Editing a minibinder against a HigA family antidote protein

The target is a bacterial addiction module antidote protein of the HigA family.

Target sequence: MIEIKVRHSAGEFLKTMILEERGLTQKWLAQEIGCAERKISEICNNKRGMSAKFALDLERVFGISAELWVTMQAKWELKNARDLAA

Starting binder sequence: SKKKKKKEIRKLINSIVDSLIPAATEAMKKMKEEAGEDDPEVEEIIKELEDVVVSILDALFDMKKSL

In silico complex, binder last:
Amino acid sequence: MIEIKVRHSAGEFLKTMILEERGLTQKWLAQEIGCAERKISEICNNKRGMSAKFALDLERVFGISAELWVTMQAKWELKNARDLAA
Amino acid sequence: SKKKKKKEIRKLINSIVDSLIPAATEAMKKMKEEAGEDDPEVEEIIKELEDVVVSILDALFDMKKSL
């Protein structure tokens, strides 16, 4: 079986493929979720991981399954950790 | 022009992403409902689908960035 690897974090996907593509700001998302704008910025720039709670917030706002967000982030975190250990 | 073709390809990638996400979300939701939450074989299939969908989304993102 060929292992498929994830090259981008859930935060990168949120930043580029959702927010930028739809013309939405990080400030707008922070207001919709009810969190600090700095938290959104840190997630989008890979300075903070994405929790299951945050993934549920994204599902509520965008209708995108929390499971997809969590899986994308987990696979990226595993790959990134392995690359740093090498 | 080359710039117009790249913009059109990015729009097609966006269209695929916008179609894939709702379809996958609905399919996984229906599979969980039909499984009754206690069927480990169906739960494993749902997990494999999640992995495949995430891999496709990541690949589409990577392709868009390369344009």

All structures and binding outcomes here come from computed models of the complex, not from measurements.

Would D51S+F61L+D62S hurt how the starting binder sticks to the target? No, the prediction shows no real effect. All three sit on the binder's second helix. S51 replaces a salt bridge to target K75 with a hydrogen bond, and S62 keeps the hydrogen bond to target H8. The smaller L61 still lies against target H8, E12, F13 and M17 but no longer reaches T16. Polar contacts elsewhere are both gained and lost, and the starting design is kept.

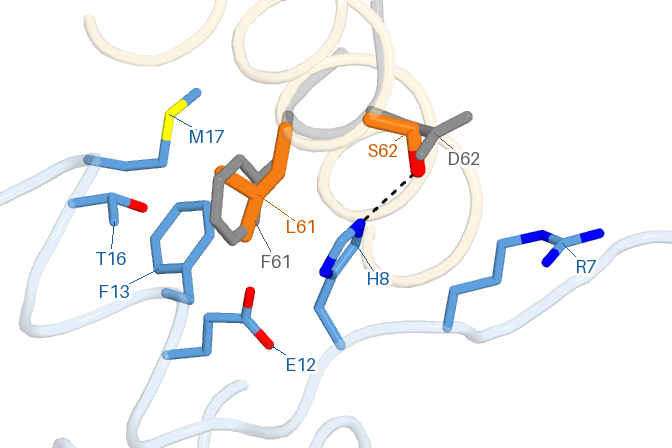
F61L and D62S near target R7, H8, E12, F13, T16 and M17, with old side chains gray, new ones orange and target residues blue. Throughout, dashed lines are the polar contacts of just the one model drawn; the discussion ignores those that don't recur across predictions.

Does L57Q improve or worsen binding? It is predicted to worsen it greatly. L57, on the second helix, packs against target F13 and M72, and with glutamine there the binder has no reliably modelled placement. A polar amide probably cannot make up for the water it would shed between these greasy side chains. Leucine stays.

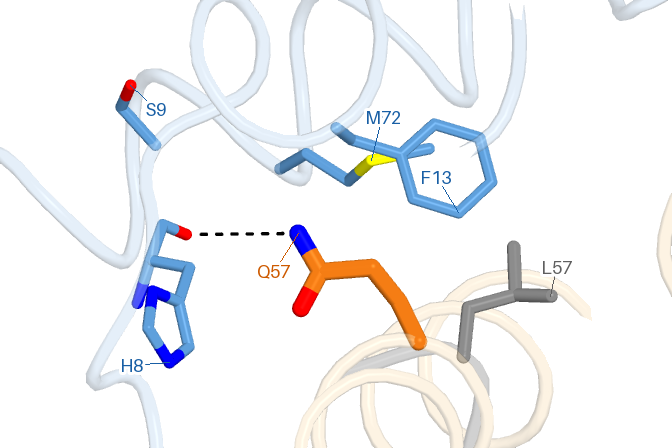
L57Q with target H8, S9, F13 and M72.

Is there any binding penalty from E50A? None; it is a predicted gain. E50, on the second helix, lies against target E67, placing negative charges side by side. Alanine touches target T71 instead, and the benefit plausibly comes from relieving that repulsion. This variant becomes the best design so far.

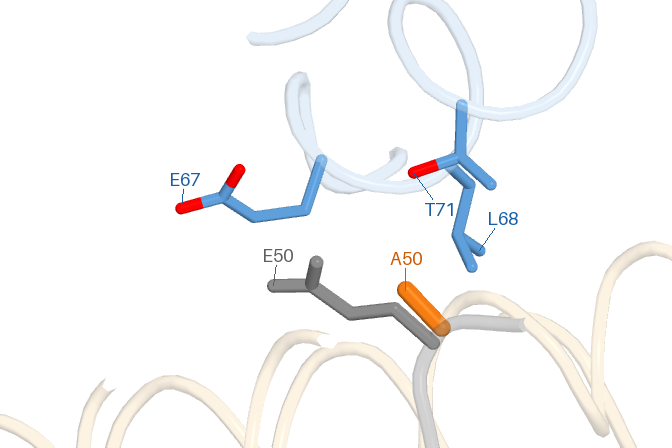
E50A with target E67, L68 and T71.

Would the K5M+F61H variant bind better or worse than the best design so far? Neither; it is expected to bind about the same. Position 5, early in the binder's first helix, has no lasting contact with the target as either residue. H61 loses target T16 but keeps H8, E12, F13 and M17, suggesting that a smaller, more polar ring can cover most of this patch. Neither edit is kept.

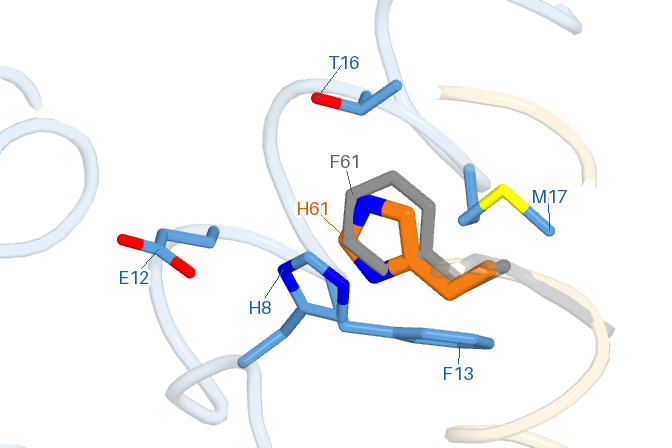
F61H with target H8, E12, F13, T16 and M17.

What is the verdict on S15A+D51S+D58S: a help, a hindrance, or neither? Neither, in the models. Binder position 15 stays clear of the target, and S51 again hydrogen-bonds to target K75. On the second helix, S58 still touches target V6 but gives up the aspartate's hydrogen bonds to the backbone of R7 and H8. Those bonds seem dispensable in this combination, which is not carried forward.

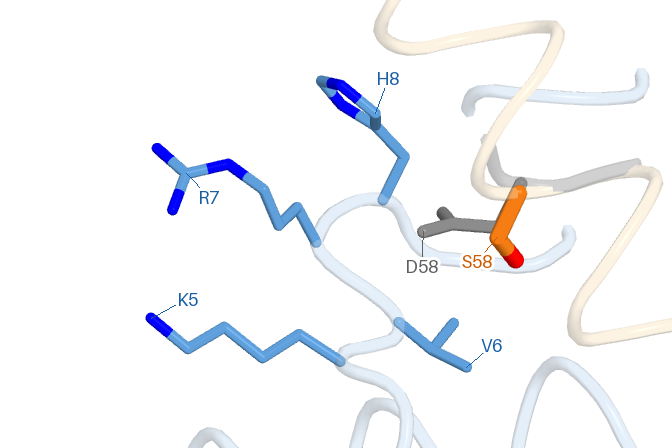
D58S with target K5, V6, R7 and H8.

Would N14R+V54L hurt binding? Yes, it is predicted to hurt badly. On the first helix, R14 packs against target E21 and hydrogen-bonds to its backbone, whereas asparagine bonded to its side chain. On the second, L54 meets the same target L68, T71 and M72 as valine did, while binder A50 loses touch with T71. Leucine may be too bulky for a snug site, but the contacts do not clearly explain so large a drop, and either edit could be responsible. Both are discarded.

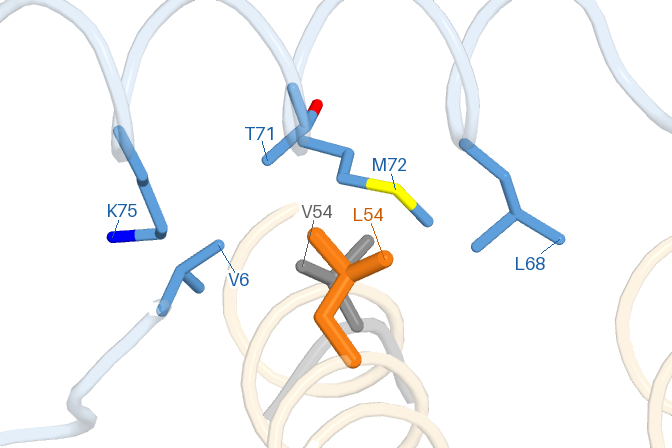
V54L with target V6, L68, T71, M72 and K75.

Does D62R strengthen or weaken binding? The models say it weakens it. In the best design so far, D62 forms a salt bridge with target R7 and a hydrogen bond with H8. Arginine touches both but makes neither bond, and it brings its positive charge close to that of R7. Exchanging attraction for repulsion is the likely cost, and the edit is dropped.

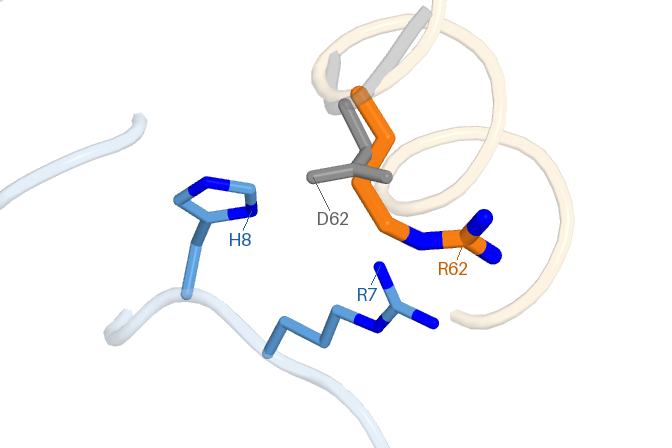
D62R with target R7 and H8.

Does P22A+D51S+K64H carry a binding penalty? No, it brings a predicted improvement. H64, near the end of the second helix, still rests on target M17 and replaces lysine's salt bridge to E21 with a hydrogen bond. S51 makes the same kind of exchange at target K75. Binder position 22 does not contact the target, but removing a proline may let the first helix settle; on that helix, V17 now packs against target F13 and N14 bonds to the backbone of target M17. No single edit can be credited, and all three enter the best design so far.

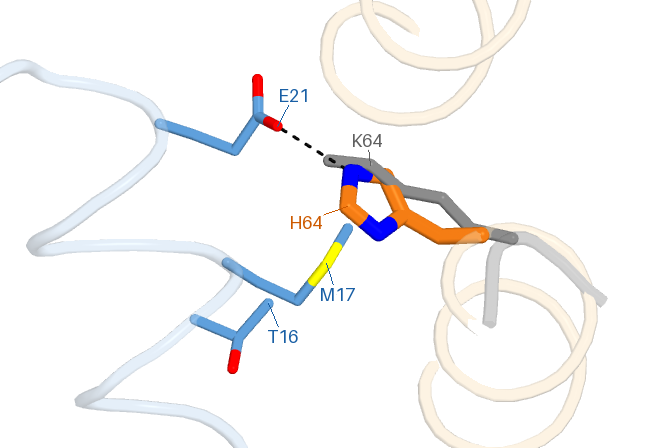
K64H with target T16, M17 and E21.

Would the F61H variant bind better or worse than the best design so far? About the same, by prediction. Histidine again keeps target H8, E12, F13 and M17 while losing T16, and binder K65 slips off H8. With the edit now made alone, it appears that this position needs neither the contact with T16 nor a wholly nonpolar side chain. With nothing gained, F61 stays.

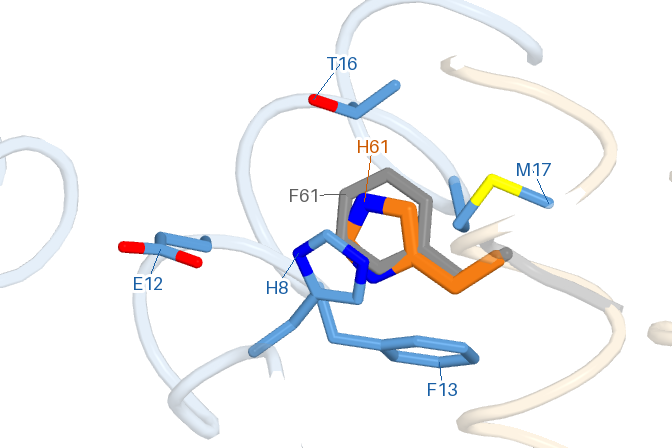
F61H with target H8, E12, F13, T16 and M17.

Is K5M a help, a hindrance, or neither? Neither, as far as the models show. Lysine and methionine both remain away from the interface. Elsewhere, binder K32 gains a salt bridge to target E67 and binder N14 loses its bond to the backbone of target M17, so such contacts can evidently shift with little net effect. The edit is not kept.

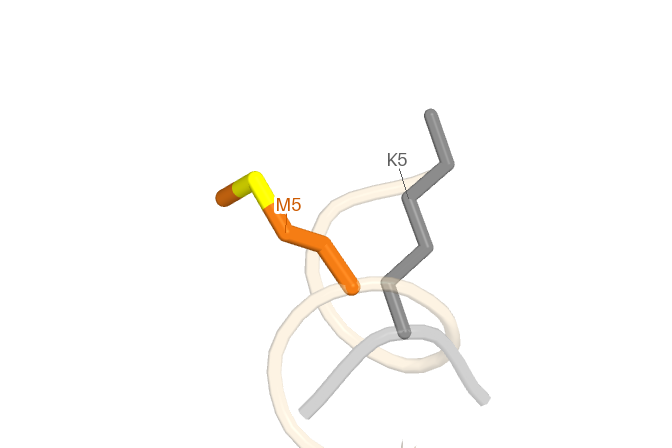
K5M, with no target residue close enough to be drawn.

Would S55D+D62S hurt the binder's hold on the target? No, it is predicted to help. S55, midway along the second helix, only packs against target I4, whereas D55 forms salt bridges with both R7 and K75. S62 gives up its position's salt bridge to R7 but keeps the hydrogen bond to H8, and binder D58 loses its bond to the R7 backbone. The negative charge seems better placed where it reaches both positive side chains, although neither edit is tested alone. The pair joins the best design so far.

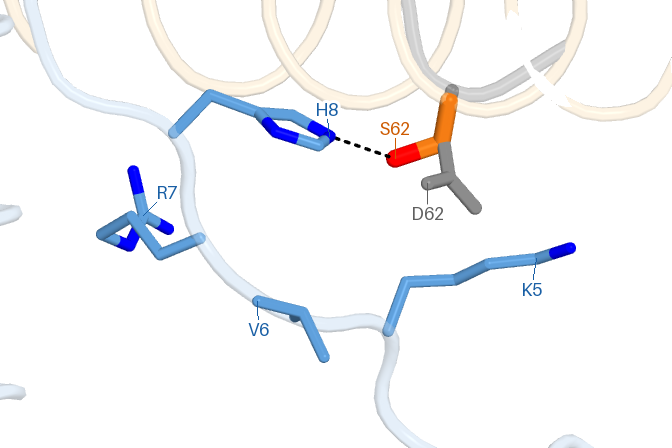
D62S with target K5, V6, R7 and H8.

Does M28G+D58E+F61L improve or worsen binding? It worsens predicted binding by a wide margin. M28, on the first helix, packs against target E67 and L68; glycine loses that packing and also tends to destabilize helices. The longer E58 reaches target I4 and bonds to the H8 side chain, while binder S62 loses its own bond to H8. L61 gives up target E12 and T16. F61L was tolerated in an earlier combination, so suspicion leans toward the other edits, without settling on one. None is kept.

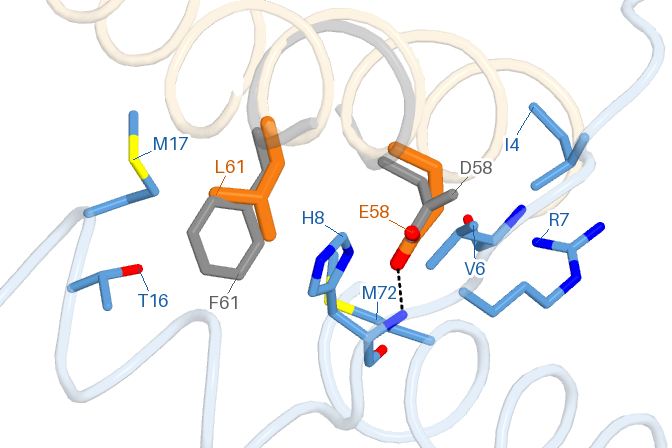
F61L and D58E with target I4, V6, R7, H8, T16, M17 and M72.

Is there a binding penalty from A50H+V53W? Yes, a penalty is predicted. A50 only grazes target E67, L68 and T71, while H50 presses on E67 and L68. W53, one turn along the second helix, packs against L68 as valine did. On the first helix, however, I21 loses target L68, and T25 loses its packing and backbone hydrogen bond with target S65. The added bulk may push that helix away, and the smaller residues stay.

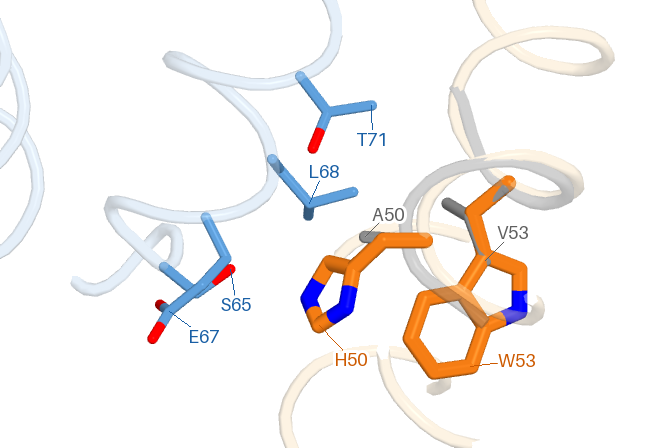
A50H and V53W with target S65, E67, L68 and T71.

Would the M28I+V42A+H64K variant bind better or worse than the best design so far? Neither; the modelled binding is much the same. I28 holds on to target E67 but not L68, and binder position 42 is off the interface. K64 keeps the packing on target M17 and restores the salt bridge to E21, which suggests that lysine and histidine can both serve here. The variant is set aside.

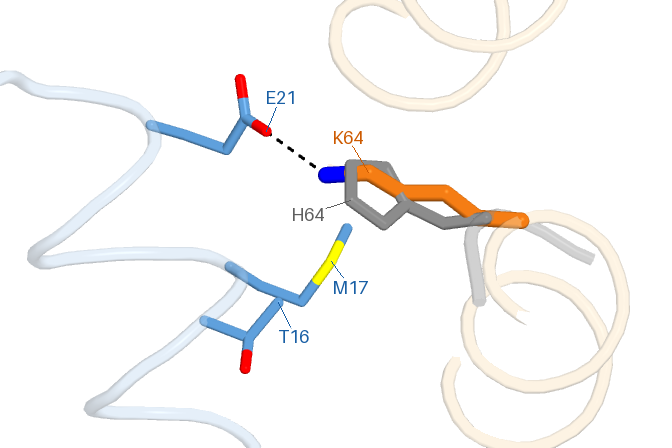
H64K with target T16, M17 and E21.

What about I21L+L57M: a help, a hindrance, or neither? Neither, going by the prediction. L21, on the first helix, keeps target F13 and I64 but loses L68. M57 packs against target F13 and M72 just as leucine does. Set beside the glutamine result, this suggests that nonpolar character matters more at binder position 57 than exact shape. Neither edit is adopted.

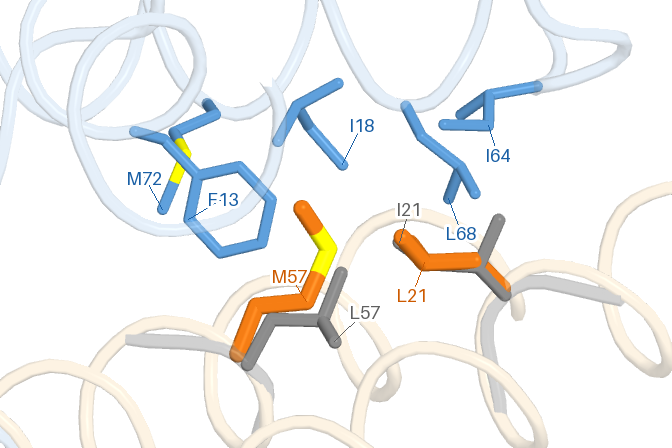
I21L and L57M with target F13, I18, I64, L68 and M72.

Would V17I+L57M hurt binding? No, the models indicate little effect. Binder V17 touches target F13 and M17, whereas isoleucine touches only F13, so its extra carbon brings no new partner. M57 again preserves the packing on target F13 and M72. The best design so far is unchanged.

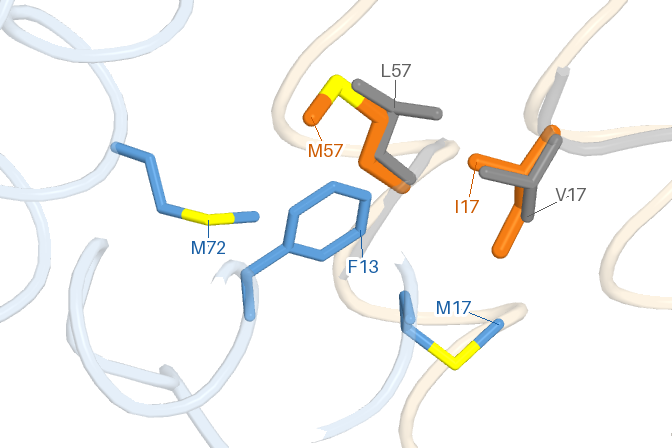
L57M and V17I with target F13, M17 and M72.

The best design overall carries P22A+E50A+D51S+S55D+D62S+K64H. Its interface is modelled with confidence, and it is predicted to bind far better than the starting design.

Final binder sequence: SKKKKKKEIRKLINSIVDSLIAAATEAMKKMKEEAGEDDPEVEEIIKELASVVVDILDALFSMHKSL

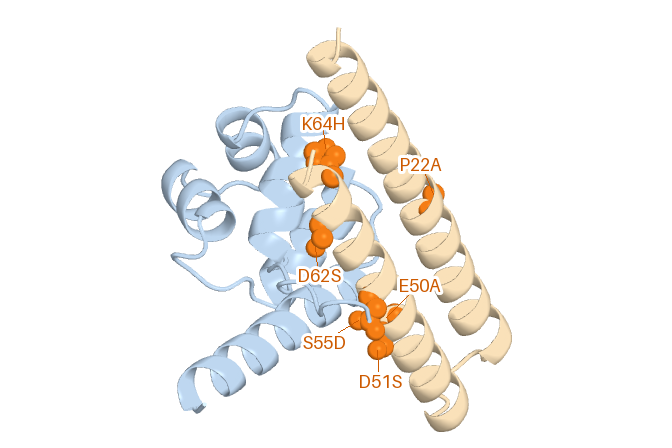
The whole final complex, with the target pale blue, the binder pale orange and the side chains that differ from the start as orange spheres.

The predictions favor a nonpolar core, with binder V17, I21, M28, V53, V54 and L57 covering target F13, M17, I64, L68 and M72. Position 57 has the clearest requirement: leucine or methionine suits it, and glutamine does not. Position 61 is more forgiving, accepting histidine as well as phenylalanine over target H8, E12, F13 and M17.

Around that core, the predictions favor a small, uncharged residue at binder position 50 beside target E67, and aspartate at 55 between target R7 and K75, in company with serine at 62 bonding to H8. Serine at 51 is enough to engage target K75, histidine or lysine at 64 pairs with target E21, and alanine in place of proline at 22 is part of the preferred design.

The models argue against a negative charge beside target E67 and a positive one at binder position 62 beside target R7. Larger residues at binder positions 14, 50, 53 and 54, glycine at 28 and glutamate at 58 also call for caution, although each appears only in a combination predicted to bind worse, so its own share of the cost is unknown.